Side-chain swaps in a minibinder for a carboxymuconolactone decarboxylase-like protein

The target is a bacterial carboxymuconolactone decarboxylase-like domain-containing protein.

Target sequence: MREVPERFLIFCERHPGLAAAYENLAAECRKAGPLGAKDQALAQLGVAVGAQVEGAVRSQARKALDTGLTPDEIRHAIMLSLTTIGFPRMMLALTWAEDLLVEN

Starting binder: MSIWELYEKFLKFRLKVKDPLVKRVLAEIMASYVQVLVENGSLTPEDVEKVVEDYLELYKDELNEEQVEIIKDFMDYMVEVVKNS

Here is the predicted structure of the unmutated complex.
């Protein structure tokens, strides 16, 4: 089972109505168009990388692995951000993801 | 040495670190090294040390003595990496 940040679990426990509404909205986003699970995971990883939020990048990298994407496919997706966010930010996101991509 | 070779040596050190805060600080330091390299065309041993010193000051109220020691060990490691490149 994937680890979920403690603050998110506290939020869901305190605000179950908002948590449920958020999950329903996410489900609607996933079915709104023709992209398969792997394509959706890559798109969402790209958004997390662009947002430069460590937890989001780690979470989306884990979700990407769960779809069957390989570590090299995930690294490539992150590297594509180079021309938009620059080298330092791309490499920061890559470093965050490497914790999930290496076996030991 | 290419930037990717430098990055691989960085990853070898960081993968051995277990402390989550230290891992985060090291990632930020490496991004700063890349910024120096992009802006100045080179990364010197003095640059390596100055970046670490700046991050130790930035995080001084969050890092304990053991965490600081690991980051200093990283600094010494990276100084040798850039000297031998």
């Amino acid at each position: 089972m994937r680890e979920v940040p403690e603050r998110f679990l506290i939020f869901c426990e305190r605000h179950p109505g908002l948590a449920a509404a958020y999950e329903n909205l996410a489900a609607e986003c996933r079915k709104a168009g023709p992209l398969g699970a792997k394509d959706q995971a890559l798109a969402q990883l790209g958004v997390a990388v662009g947002a430069q939020v460590e937890g989001a990048v780690r979470s989306q990298a884990r979700k990407a692995l769960d779809t069957g994407l390989t570590p090299d496919e995930i690294r490539h997706a992150i590297m594509l951000s180079l021309t938009t966010i620059g080298f330092p930010r791309m490499m920061l996101a890559l470093t965050w993801a490497e914790d999930l991509l290496v076996e030991n | 040495m290419s930037i990717w070779e430098l990055y691989e040596k960085f990853l070898k050190f960081r993968l051995k670190v277990k402390d989550p805060l230290v891992k985060r600080v090291l990632a930020e330091i490496m991004a700063s090294y890349v910024q120096v390299l992009v802006e100045n065309g080179s990364l010197t041993p003095e640059d390596v040390e100055k970046v670490v010193e700046d991050y130790l000051e930035l995080y001084k109220d969050e890092l304990n003595e053991e965490q600081v020691e690991i980051i200093k060990d990283f600094m010494d490691y990276m100084v040798e990496v850039v000297k031998n490149s």

All structures here are computed, and every effect on binding is a prediction drawn from them, not a measurement.

The first round makes the swap R14N in the binder's first helix, where arginine lies against target T95 and forms a salt bridge with target D99. The predicted result is a large setback. The variant has no reliable placement on the target, perhaps because asparagine is too short to cover T95 or reach toward D99.

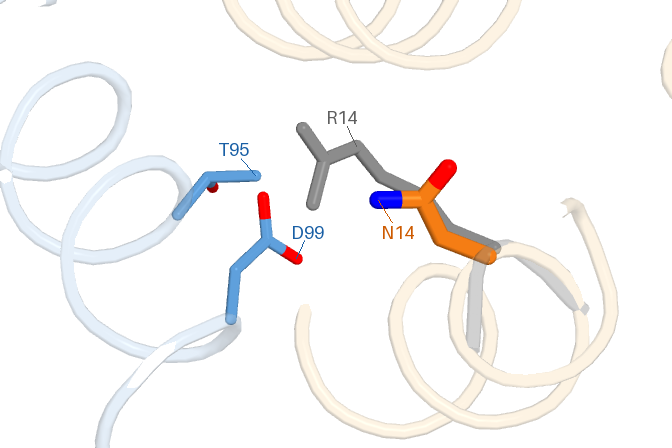
R14N overlaid on the earlier pose near T95 and D99, with the old side chain gray, the new one orange and target residues blue. Each close-up shows one of several predicted models, with close polar atoms joined by dashes; some don't hold up in repeat predictions, and the text doesn't count them.

Round 2 tries V34E in the second helix, where valine nestles against target F87, P88 and M91. As for this swap, the binder is expected to bind far worse. No dependable pose emerges. Burying a carboxylate among these nonpolar side chains would cost it its water and offer no partner in return.

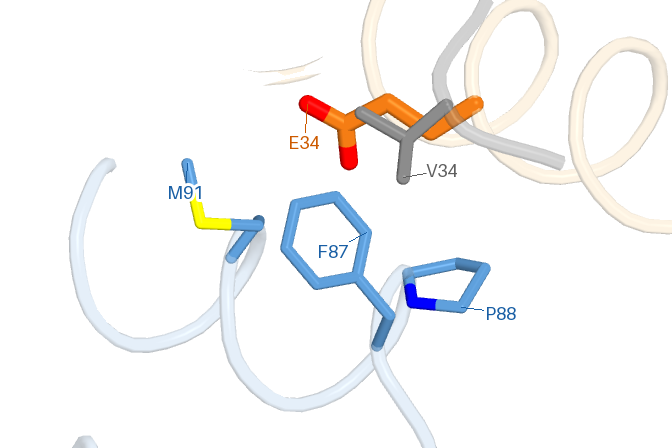
V34E with target F87, P88 and M91.

Round 3, I3Y, replaces an isoleucine that touches target F87. In the model, the swap appears to leave the binder worse at binding. The pose becomes uncertain, and a rigid ring may fit beside F87 less easily than isoleucine does.

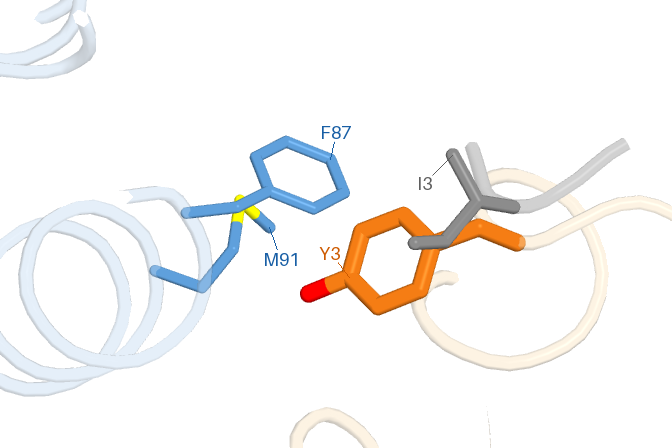
I3Y with target F87 and M91.

Round 4 tests A27M, at an alanine resting on target T95. Computed against the running best, still the starting design, the outcome is strongly negative. The complex cannot be placed with confidence. The helix probably lies too close to the target here to accommodate methionine.

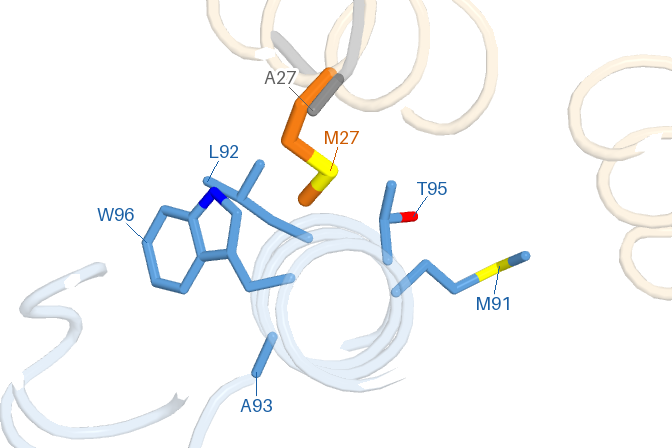
A27M overlaid on the earlier pose, with target M91, L92, T95 and W96.

Round 5 brings L15I, at a leucine in contact with target V102. The prediction amounts to a large setback, with no trustworthy pose. Isoleucine is the same size as leucine but branches at the beta carbon, next to the backbone, which may suit the helix or the approach to V102 less well.

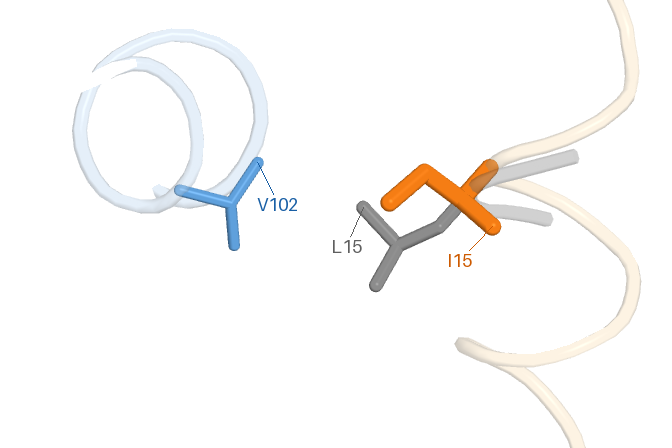
L15I with target V102.

Round 6 tries R14Y on the arginine that touches target T95 and pairs with D99. With this swap, the modelled binder ends up binding better. Tyrosine keeps the T95 contact without the salt bridge, and binder A31 now touches target P88. Together with R14N, this suggests that a side chain large enough to cover T95 matters more than a positive charge. The R14Y design becomes the running best.

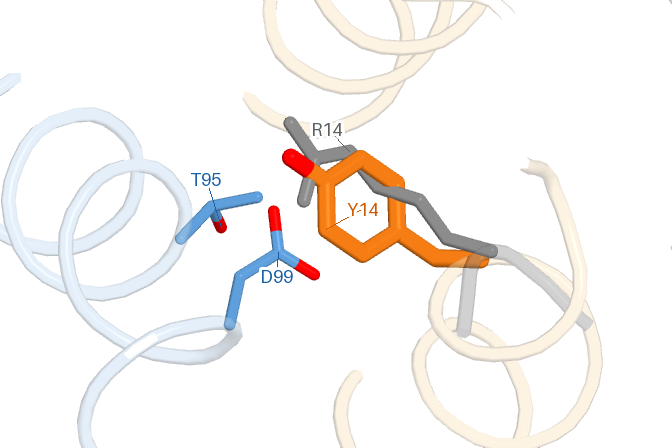
R14Y with target T95 and D99.

Round 7 combines Y7N+Q35N. Binder Y7 lies against target M91, L94 and T95 and hydrogen-bonds to T95, including its backbone, while Q35 touches target P88. In the model, the pair leaves the binder much worse at binding. No firm pose remains. Both swaps shorten a contacting side chain, and the loss of the ring is a plausible cause, though their effects cannot be separated.

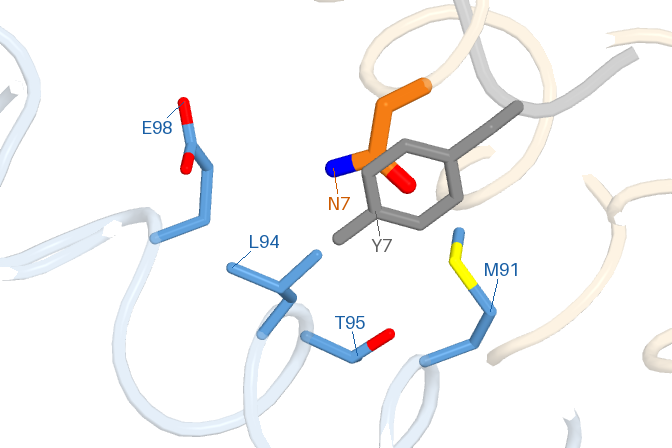
Y7N with target M91, L94, T95 and E98.

Round 8 pairs L15R+E28Y. Binder L15 meets target V102, and E28 only grazes target L92. Computed against the running best, the outcome is essentially flat. R15 forms a salt bridge with target E98 but sits near the like charge of target R75, and Y28 settles on L92. Binder Y14 also gains contact with E98, while Y7 loses its packing on T95. The gains and costs may cancel, and neither swap is kept.

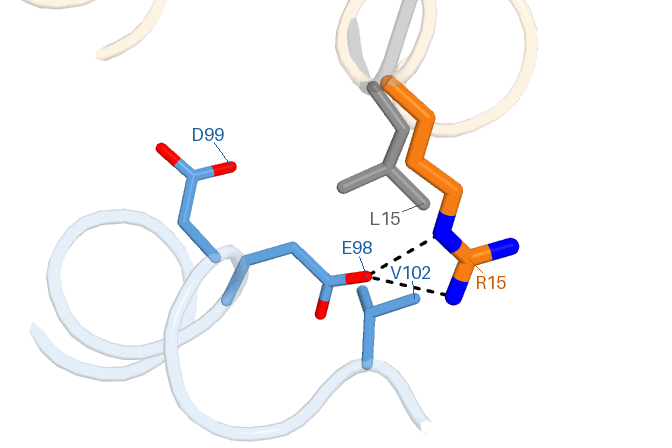
L15R with target E98, D99 and V102.

Round 9 tests Y7F+R24S, changing the tyrosine that hydrogen-bonds to target T95 and an arginine that forms a salt bridge with target E54. In sum, the prediction is a severe setback, and the pose is unreliable. Each swap removes a polar interaction, so this round alone cannot apportion the loss.

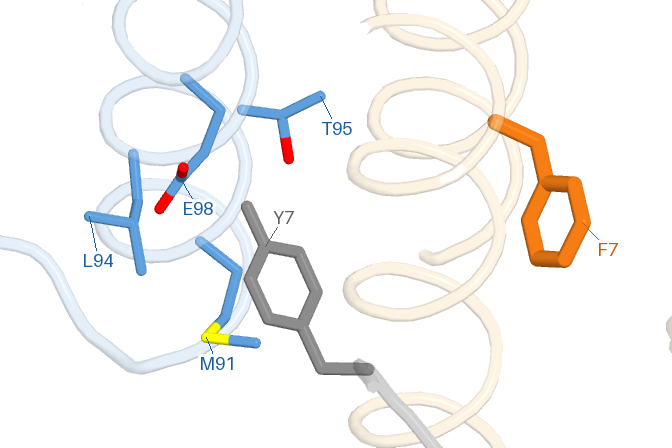
Y7F overlaid on the earlier pose, with target M91, L94, T95 and E98.

Round 10, A27G, removes the methyl group that rests on target T95. As for this swap, the binder is predicted to bind far worse. It finds no convincing pose. Glycine gives up the contact and tends to loosen a helix, so with methionine also disfavored, the space seems sized for alanine.

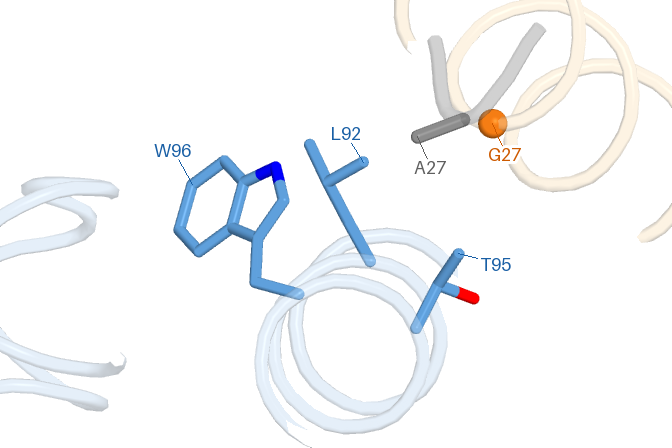
A27G with target L92, T95 and W96.

Round 11 joins Y7M+V34I. The tyrosine spans target M91, L94 and T95, and the valine meets F87, P88 and M91. In the model, the pair appears to weaken binding greatly. The binder's placement is unresolved. Methionine offers neither a ring nor a hydrogen-bond donor, and isoleucine adds bulk, so either could contribute.

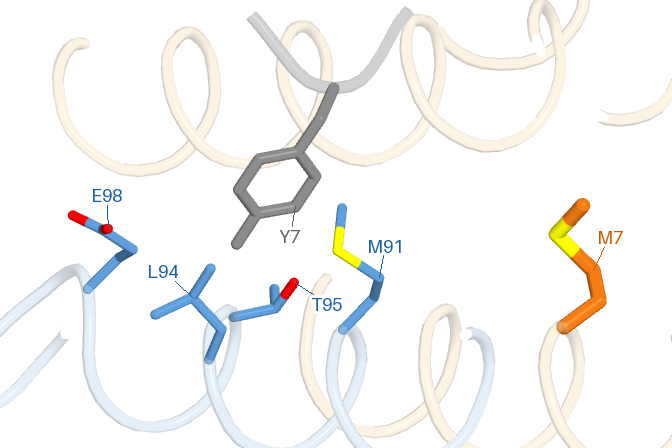
Y7M overlaid on the earlier pose, with target M91, L94, T95 and E98.

Round 12 takes Y7F alone, at the tyrosine that both touches and hydrogen-bonds to target T95. Computed against the running best, the outcome is strongly negative, with no dependable pose. Phenylalanine lacks only the hydroxyl, which points to hydrogen bonding with T95 as an important anchor. This swap would be enough to account for the loss in round 9.

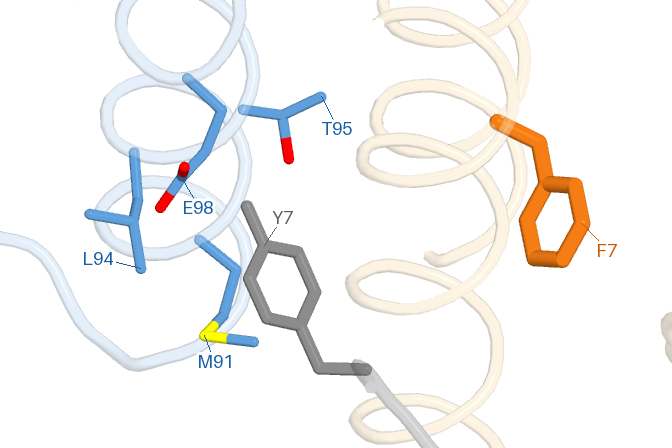
Y7F alone, overlaid on the earlier pose, with target M91, L94, T95 and E98.

Round 13 tries L15V at the leucine facing target V102. The forecast is a large setback, and the model cannot settle on a pose. Valine and isoleucine share a beta branch, whereas arginine, tolerated alongside E28Y, does not. Shape near the backbone may therefore count for more here than hydrophobicity.

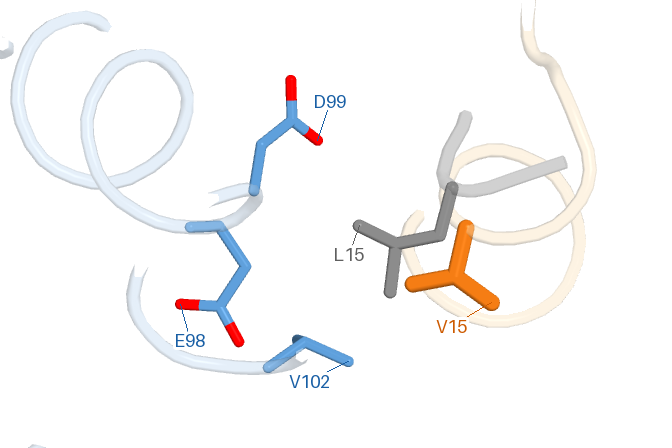
L15V with target E98, D99 and V102.

Round 14 combines K23R+R24S. Binder K23 forms a salt bridge with target D99, as R24 does with E54. With these swaps, the binder is expected to bind much worse. No secure pose is found. Arginine retains the charge at 23 but may not fit where lysine does, and serine gives up the charge at 24. Neither is tested alone.

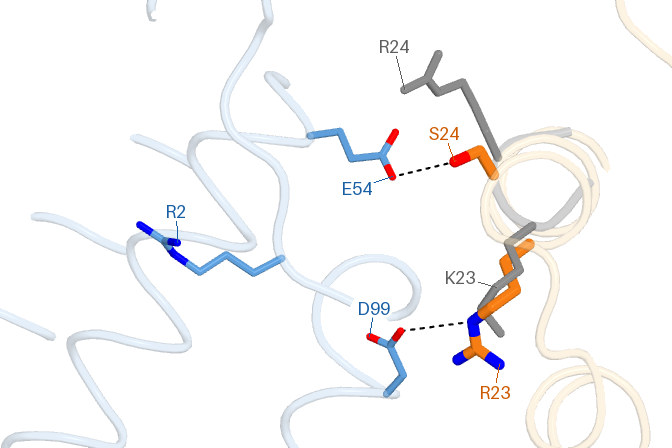
K23R+R24S with target R2, E54 and D99.

Round 15 tests F10S+A31F. In the running best, F10 lies on target T95 and A31 touches P88. In the model, the pair leaves the binder far poorer at binding, without a credible pose. Serine may uncover T95 while phenylalanine crowds a close approach, and either could be responsible.

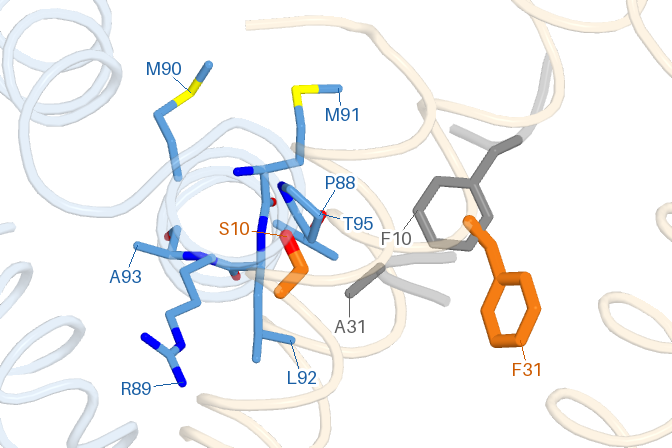
F10S+A31F overlaid on the earlier pose, with target P88, M91, L92 and T95.

Round 16 isolates V34I, at the valine set against target F87, P88 and M91. Computed against the running best, the outcome is negative. Isoleucine still touches F87 and M91 but loses P88. Even one added carbon seems to disturb the fit, so this patch appears to select for shape as well as nonpolar character.

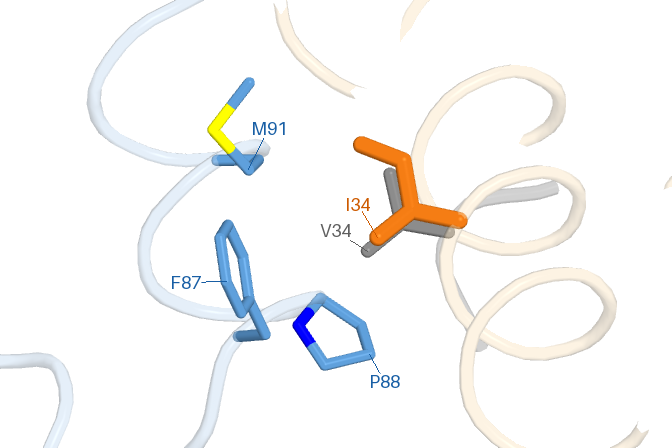
V34I with target F87, P88 and M91.

Round 17 makes the swap Y7W, replacing the ring that covers target M91, L94 and T95 and hydrogen-bonds to T95. The predicted result is an improvement. Tryptophan keeps M91 and L94, extends to E98 and hydrogen-bonds to T95, though the packing on T95 and the bond to its backbone are gone. Binder Y14 now touches and hydrogen-bonds to target D99, while A31 loses P88. Like tyrosine, and unlike the other residues tried here, tryptophan combines a broad ring with a donor, which probably explains its fit. Y7W joins R14Y in the running best.

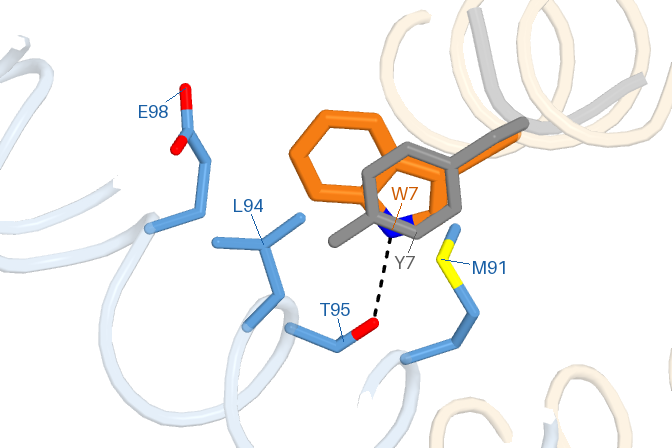
Y7W with target M91, L94, T95 and E98.

Round 18 pairs R24S+M30F. Binder R24 forms the salt bridge with target E54, and M30 has no consistent contact with the target. As for this pair, the modelled binder ends up binding better. S24 hydrogen-bonds to E54, and F30 brushes M91 and T95. The ring might also brace the binder's own helices, but the contacts do not clearly explain the gain, and neither swap can claim it alone. The salt bridge at 24 is evidently dispensable in this setting. Both swaps are carried forward.

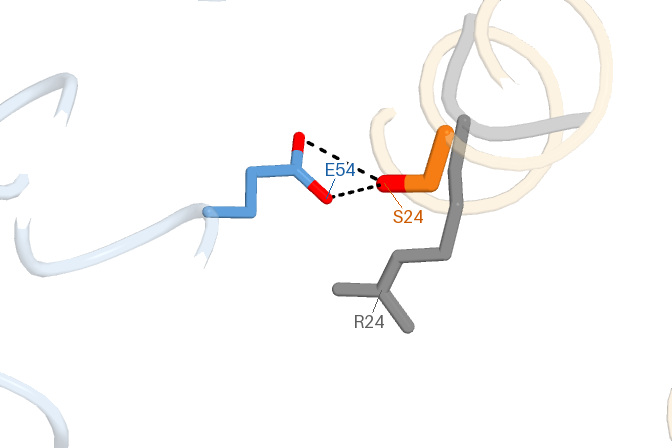
R24S with target E54.

Round 19 tries A31L, at an alanine now resting on target L92. In the model, the swap appears to leave the binder much worse at binding. Leucine reaches P88, R89 and L92, but binder A27 loses T95 and V34 loses M91. The larger side chain probably props the helix away from the target, gaining local contacts at its neighbors' expense. The swap is dropped.

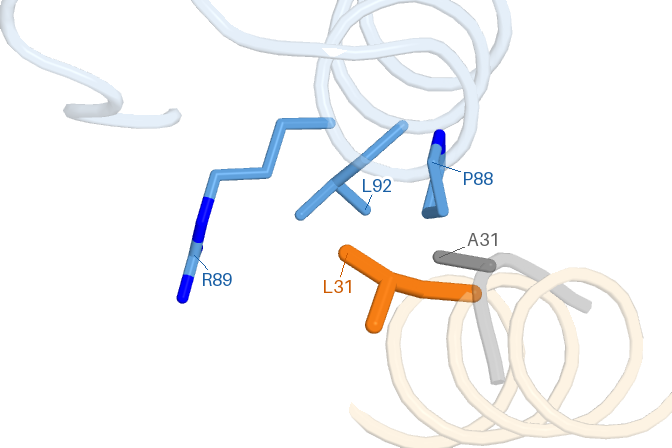
A31L with target P88, R89 and L92.

The best design overall is that of round 18, carrying Y7W+R14Y+R24S+M30F. It has a confidently modelled interface and is predicted to bind far better than the starting design.

Final binder: MSIWELWEKFLKFYLKVKDPLVKSVLAEIFASYVQVLVENGSLTPEDVEKVVEDYLELYKDELNEEQVEIIKDFMDYMVEVVKNS

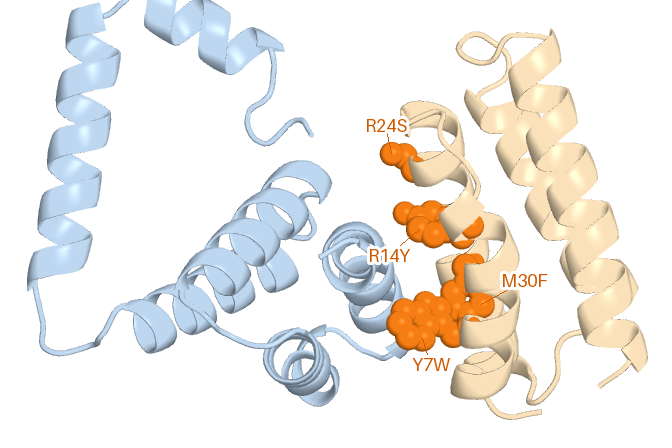
The whole final complex, with the target pale blue, the binder pale orange and the side chains that differ from the start as orange spheres.

The predictions favor a binder that covers the target's helical surface from F87 to V102, with particular care around M91 and T95. On the first helix, position 7 wants a large ring that can donate a hydrogen bond to T95, with tryptophan ahead of tyrosine. Position 14 does best with tyrosine over T95 and D99, position 15 suits leucine against V102, and position 3 prefers isoleucine to tyrosine beside F87. Binder W4, on target M79, M90, M91 and L94, and L11, on E98, also carry the interface but remain untested, while F10, on T95, was changed only in a pair.

On the second helix, the predictions favor small, close-fitting side chains: alanine at 27 against T95, alanine at 31 against L92, and valine at 34 against F87, P88 and M91. Lysine at 23 pairing with D99, glutamine at 35 on P88, and serine at 24 together with phenylalanine at 30 complete the favored design, though none is tested singly. The changes to avoid are added bulk at 27, 31 or 34, glycine at 27, a negative charge at 34, beta branching at 15, a short side chain at 14, and loss of the ring or its donor at 7.